# Mutations in a minibinder against prefoldin subunit 1

Target, prefoldin subunit 1: MSISNEALHKLAREIETQAVAAQQQIGLARTQMAAKQREQRLVSLTLSELASLPEEAVVYEGVGKMFASLPLPVLRRKLEGQTQDLDSDVDKLNQRLLYLETTHKNSREHIEQMLRSR

Starting minibinder: SEEIIIEIIETLYNLLKDPDMPFAEQKSILEKQLGILEEELKKETDPELREIAETLISAVYIMKDLVKMREAIANQ

Predicted complex (target, then binder):
Amino acid sequence: MSISNEALHKLAREIETQAVAAQQQIGLARTQMAAKQREQRLVSLTLSELASLPEEAVVYEGVGKMFASLPLPVLRRKLEGQTQDLDSDVDKLNQRLLYLETTHKNSREHIEQMLRSR
Amino acid sequence: SEEIIIEIIETLYNLLKDPDMPFAEQKSILEKQLGILEEELKKETDPELREIAETLISAVYIMKDLVKMREAIANQ
Repeated sequence: MSISNEALHKLAREIETQAVAAQQQIGLARTQMAAKQREQRLVSLTLSELASLPEEAVVYEGVGKMFASLPLPVLRRKLEGQTQDLDSDVDKLNQRLLYLETTHKNSREHIEQMLRSR
Repeated sequence: SEEIIIEIIETLYNLLKDPDMPFAEQKSILEKQLGILEEELKKETDPELREIAETLISAVYIMKDLVKMREAIANQ
């Protein structure tokens, strides 16, 4: 009886520790995504300024130490695709983390209530 | 039986503490423990042990969701 209660408390504590670690990893991913979203805003402003150019206009993109020319539609699609994929992934992870944190807290509270009632 | 419940608790704890266990193995272990717990509830008559088993079932579902989240983070 007392061994089972001690083991349950240890298990609940470790589950909570794992949930906190996952939340921290999501926070890091959000920071990285925020940097990408700033780039998206800059690209959006750039594309707005380029909207008056002929379709055949040549634009240059920084590639490391060099510049490479790209057709405007290709550059726009590339950047929009990159950002959309990252936004989708972050949204999915955020929703799952919030669900797990809530469910974990409720389960830990239940385990602790059982331990107190011994 | 109390021995079976203690073994389940130890199995779940060791799963959480093993940093190198593949996610597929973690999922398999969790499904197995859930099955054992469900069968134990059919047989167990001690109200205290039944309550512990029900709590462990809830914990297994939480751990299954944690494994899914950790897997999604790793594939990011």

All structures and effects on binding described here were computed, and none was measured.

## Step 1. R70K+I73F

The modelled interface improved with R70K+I73F, both in the binder's third helix, and this design became the baseline. Arg70 had only grazed target Gln18, whereas Lys70 hydrogen-bonded to it. Ile73 had rested on target Gln25, and Phe73 also reached Ile26 and Leu100, plausibly because its larger ring could span these nonpolar side chains. Other contacts along the helix were rearranged, and neither mutation was tested alone.

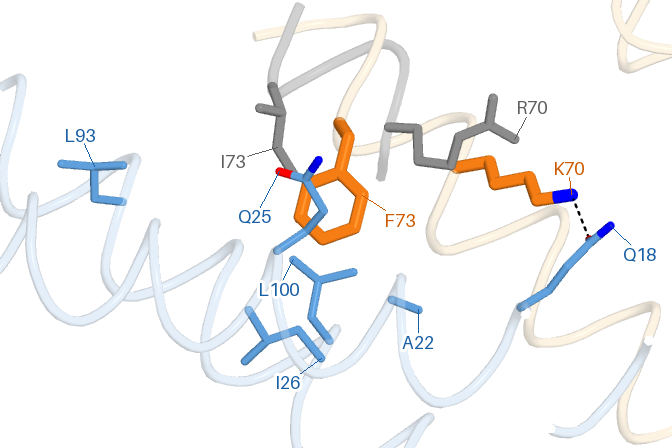
R70K and I73F near target Gln18, Gln25, Ile26 and Leu100, with old side chains gray, new ones orange and target residues blue. These views use one predicted model apiece and draw its polar contacts as dashes; the text goes by what most predictions agree on, which may be fewer bonds.

## Step 2. D46L+A72Q

D46L+A72Q was predicted to be tolerated, without advantage, and was not kept. In a binder loop, Asp46 had brushed target Met1, and Leu46 found no stable partner. In helix 3, Gln72 formed a backbone-mediated hydrogen bond with target Arg96, replacing the marginal contacts of Ala72 with Arg96 and Leu100. An exposed hydrogen bond competes with water, which may have limited its value.

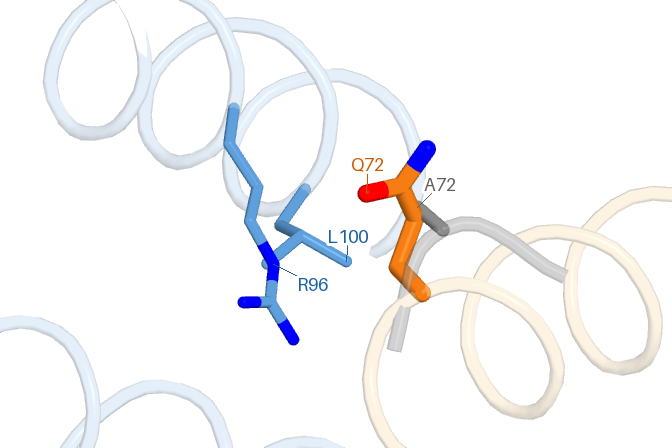
A72Q beside target Arg96 and Leu100.

## Step 3. I4E

Computed binding was essentially unchanged by I4E, and the baseline stood. Neither isoleucine nor glutamate at this position in binder helix 1 made steady contact with the target, which probably explains why a new charge mattered so little.

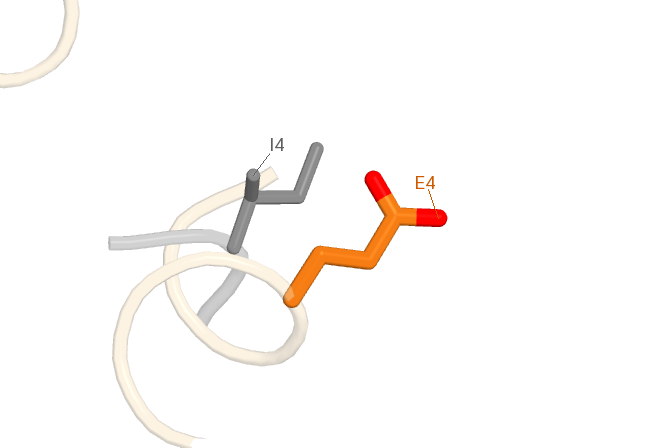
I4E, with no target residue close enough to be drawn.

## Step 4. A72K+F73Y

With A72K+F73Y, the modelled interface deteriorated, and the pair was discarded. Binder Lys72 lay against target Tyr99. Its neighbor Tyr73 retained target Gln25 and reached Arg96, but gave up the phenylalanine's contacts with Ile26 and Leu100. The added hydroxyl may have drawn the ring off that nonpolar patch, although a lysine near the positive Arg96 could also have been unfavorable.

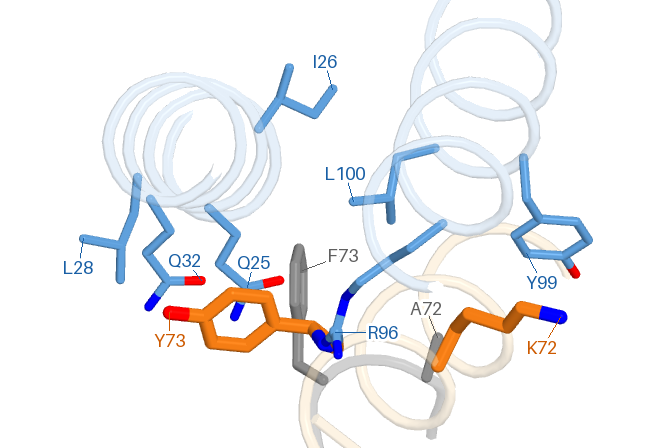
A72K and F73Y among target Gln25, Ile26, Arg96, Tyr99 and Leu100.

## Step 5. L16Q+T55G

L16Q+T55G was predicted to destabilize the complex and was dropped. The binder adopted a different pose. In helix 1, Leu16 had packed against target Glu14, Ile15 and Gln18, with a backbone hydrogen bond to Gln18; Gln16 kept only Ile15, hydrogen-bonding to its backbone. In helix 3, Thr55 had touched target Leu8 and hydrogen-bonded to Ser117, while Gly55 merely skimmed Glu16. Either the lost hydrophobic bulk or the poor helix propensity of glycine could have been responsible.

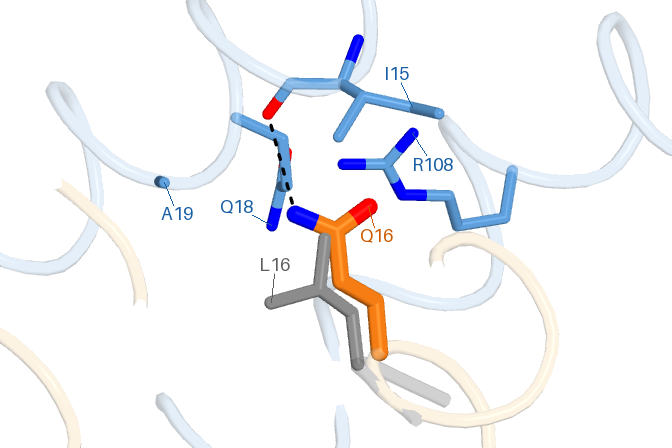
L16Q near target Ile15, Gln18 and Ala19, with the old binder laid onto the new pose.

## Step 6. E51K+A59F

Computed binding went down with E51K+A59F, so the baseline was retained. In binder helix 3, Lys51 lost the faint contact of Glu51 with target Ser117. Ala59 had only just reached target Ile15 and Met114, whereas Phe59 pressed against Leu11, Ala12, Ile15 and Ile111. Meanwhile, binder Ile9 left target Ala7 and binder Phe73 left target Leu100, despite new contacts near the N-termini. A bulky ring in mid-interface may have disturbed the fit at both ends.

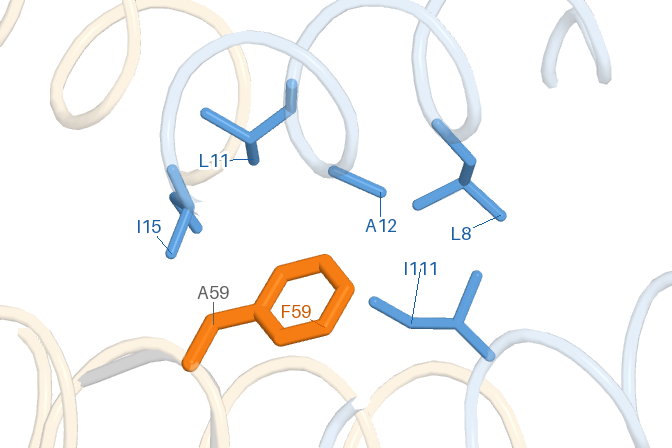
A59F among target Leu11, Ala12, Ile15 and Ile111, with the old binder laid onto the new pose.

## Step 7. L66I+F73A

The helix 3 pair L66I+F73A was predicted to be damaging and was not adopted. Binder Ile66 preserved the leucine's packing on target Gln18 and Ala19. Ala73, however, scarcely reached target Gln25 and Ile26 and lost Leu100. Binder Met69 picked up target Ile26, but apparently did not compensate. Removal of the ring seemed the likelier cause, though it was not isolated.

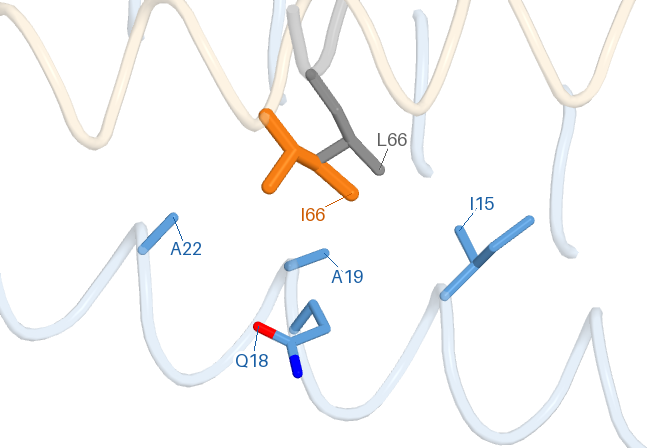
L66I beside target Ile15, Gln18, Ala19 and Ala22.

## Step 8. E51Y+I62W

E51Y+I62W left computed binding about level, and the baseline remained. Binder Tyr51 hydrogen-bonded to target Ser117 and packed against it and Arg118, going well beyond the glutamate. In the middle of helix 3, Ile62 had contacted target Ile15, His110 and Ile111; Trp62 exchanged Ile111 for Ala19 and Ser107, with a hydrogen bond to the serine. The added contacts did not explain the lack of gain.

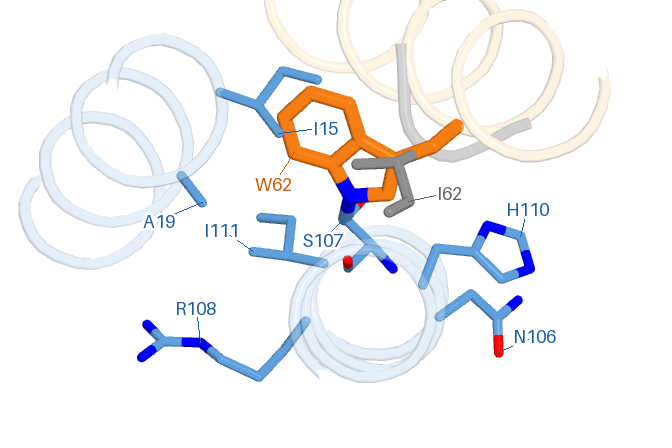
I62W among target Ile15, Ala19, Ser107, His110 and Ile111.

## Step 9. D65L+F73L

The modelled interface deteriorated under D65L+F73L, which shifted the pose and was rejected. Binder Asp65 had sat against target Thr103 and Ser107, small polar residues with which Leu65 made no lasting contact. Binder Leu73 held only target Gln25. Once again, losing Ile26 and Leu100 from this position accompanied a decline, suggesting that leucine lacked the reach of phenylalanine.

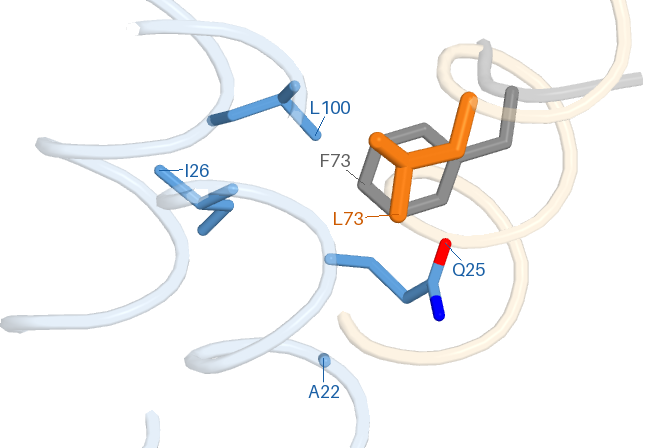
F73L near target Ala22, Gln25, Ile26 and Leu100.

## Step 10. E51D+D65Y

E51D+D65Y was predicted to be neutral and was not carried forward. The shorter binder Asp51 no longer brushed target Ser117. Binder Tyr65 kept the aspartate's partners, target Thr103 and Ser107, and added Asn106. Position 65 therefore did not appear to require a negative charge, provided that it stayed in touch with this polar surface.

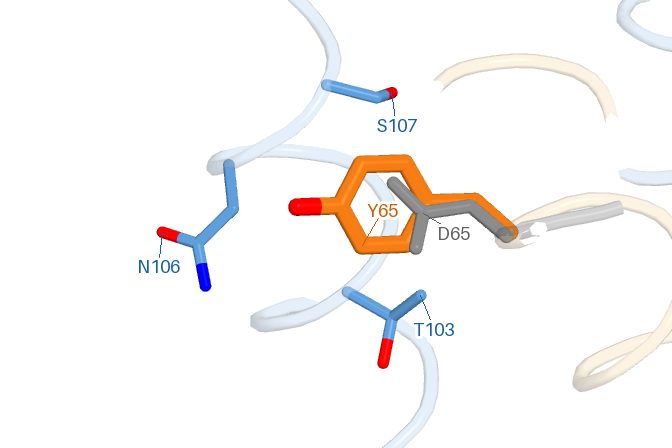
D65Y beside target Thr103, Asn106 and Ser107.

## Step 11. I62V

Computed binding went up with I62V, which became the new baseline. Binder Val62 contacted the same target residues as isoleucine: Ile15, His110 and Ile111. The gains lay earlier in helix 3, where binder Thr55 reached target Arg118 and binder Ser58 reached target Met114. Removing a methylene may have let the helix settle more snugly. Size was probably not the whole explanation, since tryptophan had been tolerated here alongside E51Y.

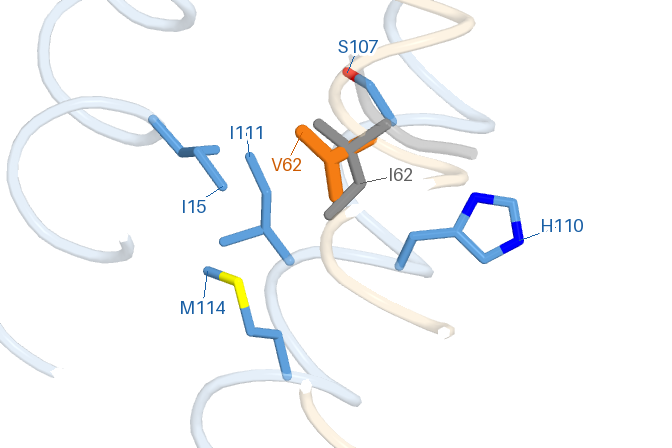
I62V among target Ile15, Ser107, His110, Ile111 and Met114.

## Step 12. I6L

Predicted to be tolerated but no better, I6L did not replace the baseline. In binder helix 1, Ile6 had lightly touched target Ser4, and Leu6 packed on both Ile3 and Ser4. These contacts lay at the edge of the interface, where extra packing may have been worth little.

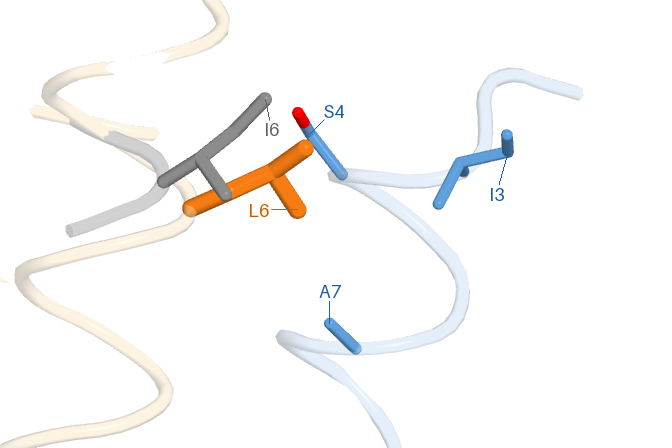
I6L beside target Ile3, Ser4 and Ala7.

## Step 13. Y13M+K68I

Y13M+K68I was predicted to destabilize the complex and was set aside. In binder helix 1, Met13 retained the tyrosine's partners, target Lys10, Leu11 and Glu14, though without a broad ring to cover them. In helix 3, replacing Lys68 with isoleucine moved its contact from target Thr103 to Tyr99. Binder Leu16 also lost target Ile15, binder Ser58 lost target Met114, and binder Asp65 lost its hydrogen bond to the backbone of target Ser107. This scattered loosening could not be assigned to either mutation.

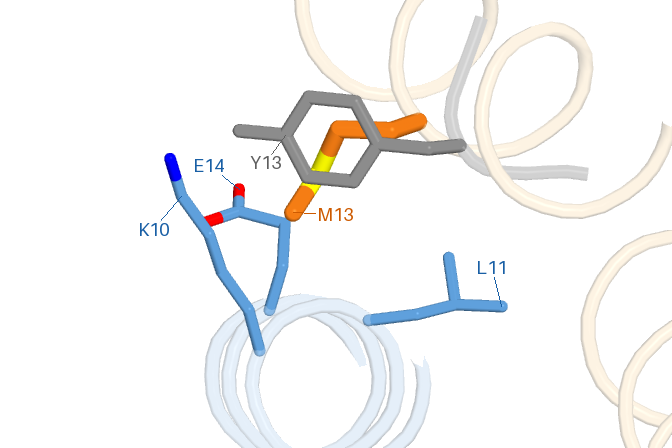
Y13M against target Lys10, Leu11 and Glu14.

## Step 14. I9V+K70E

Computed binding went down with I9V+K70E, and neither mutation was kept. In binder helix 1, Ile9 had spanned target Ala7, Leu8 and Leu11, but the shorter Val9 reached only Leu8. In helix 3, Glu70 hydrogen-bonded to target His104, replacing the lysine's bond to Gln18. The pose shifted, and binder Glu2 and Thr55 lost their hydrogen bonds to target Ser4 and Ser117, respectively. Both the thinner packing and the charge reversal could have contributed.

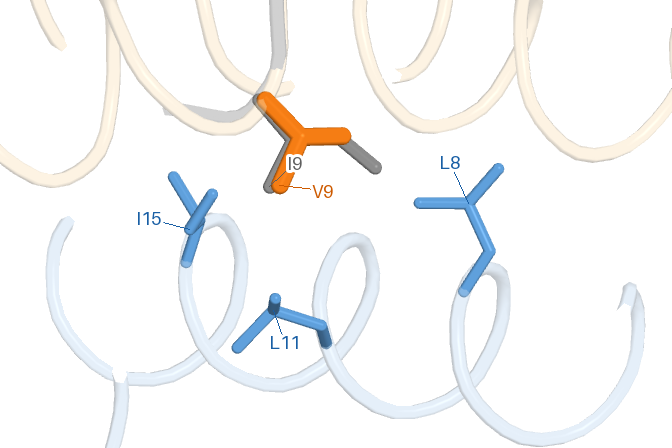
I9V near target Leu8, Leu11 and Ile15, with the old binder laid onto the new pose.

## Step 15. T55A

The modelled interface neither improved nor deteriorated appreciably with T55A, and the baseline was unchanged. Binder Ala55 kept target Leu8 but gave up the threonine's packing on Met114 and Arg118 and its hydrogen bond to Ser117. Binder Glu2, Ile6 and Ile52 gained packing on target Ser4. These gains, or the high helix propensity of alanine, may have offset the losses.

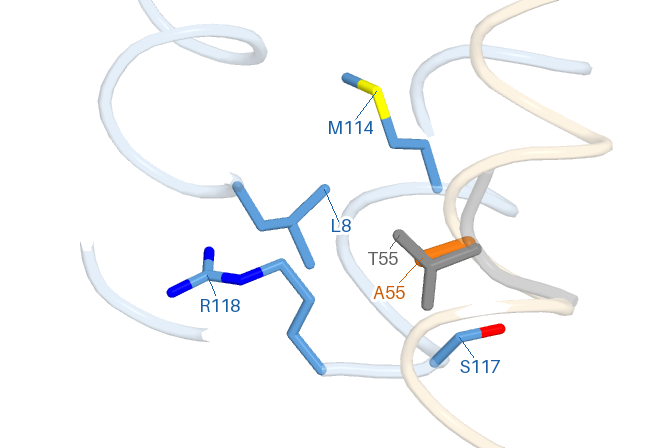
T55A near target Leu8, Met114, Ser117 and Arg118.

## Step 16. K17N

K17N was predicted to be tolerated, with no benefit, and was not taken up. Lys17 in binder helix 1 had formed a salt bridge with target Glu14, which the shorter, uncharged Asn17 hardly reached. The ion pair apparently contributed little, as is common for salt bridges exposed to water.

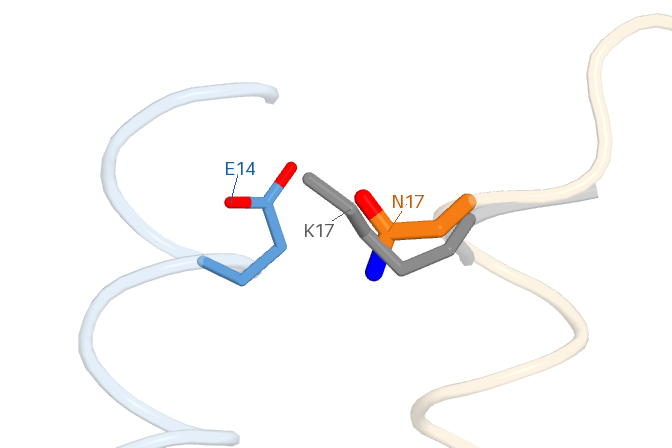
K17N beside target Glu14.

## Step 17. T55A+A72V

T55A+A72V was predicted to be advantageous and was adopted. Binder Ala55 packed on target Leu8 and Met114, again without the threonine's contacts to Ser117 and Arg118, and binder Ile52 gained target Ser4. In this baseline, binder Ala72 had rested on target Tyr99 and Leu100; Val72 kept both and added Arg96. Because T55A alone had been neutral, the gain probably came from the valine filling out this largely nonpolar patch, although the mutations may have cooperated.

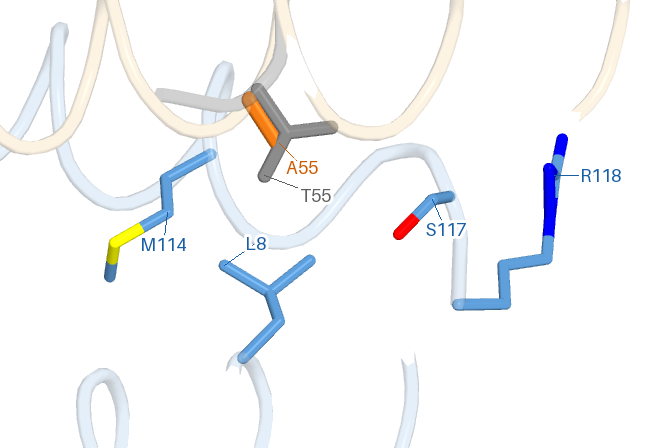
T55A in this step's design, near target Leu8, Met114, Ser117 and Arg118.

## Final design

The design from step 17 was the best overall and carried T55A+I62V+R70K+A72V+I73F. Its predicted binding was far better than that of the starting design, and its interface was modelled with confidence.

Final sequence: SEEIIIEIIETLYNLLKDPDMPFAEQKSILEKQLGILEEELKKETDPELREIAEALISAVYVMKDLVKMKEVFANQ

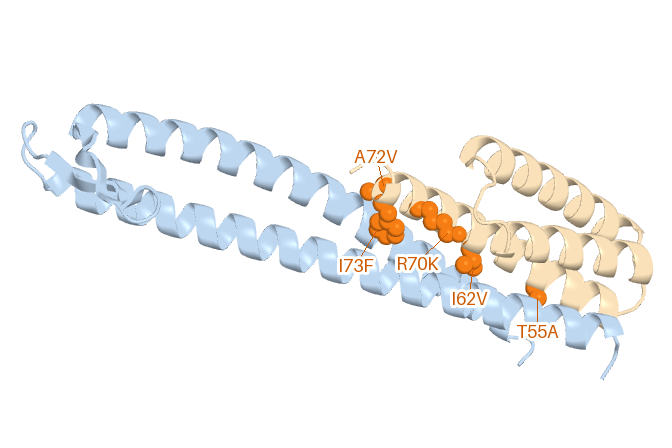
The whole final complex, with the target pale blue, the binder pale orange and side chains that differ from the start shown as orange spheres.

## What the predictions favored

The predictions favored binder helices 1 and 3 lying along the target's helices, with mostly nonpolar side chains of well-matched size. Near the end of helix 3, they favored Phe73 over target Ile26 and Leu100, with a compact Val72 against target Arg96, Tyr99 and Leu100. Every design with tyrosine, leucine or alanine at position 73 fared worse, though each carried a second mutation. Binder Lys70 supplied a hydrogen bond to target Gln18.

In mid-helix, valine was preferred to isoleucine at binder position 62, against target Ile15, His110 and Ile111. Alanine sufficed at 55, and aspartate or tyrosine suited 65, facing target Thr103 and Ser107. In helix 1, the predictions supported keeping Ile9, Tyr13 and Leu16 over the target stretch from Ala7 to Gln18.

Shrinking those helix 1 residues or making position 16 polar appeared best avoided, as did Gly55, Phe59, Leu65 and Glu70, although all of this evidence came from paired mutations. Binder positions 4, 6 and 17 were permissive, and extra contacts at the rim did not reliably raise computed binding.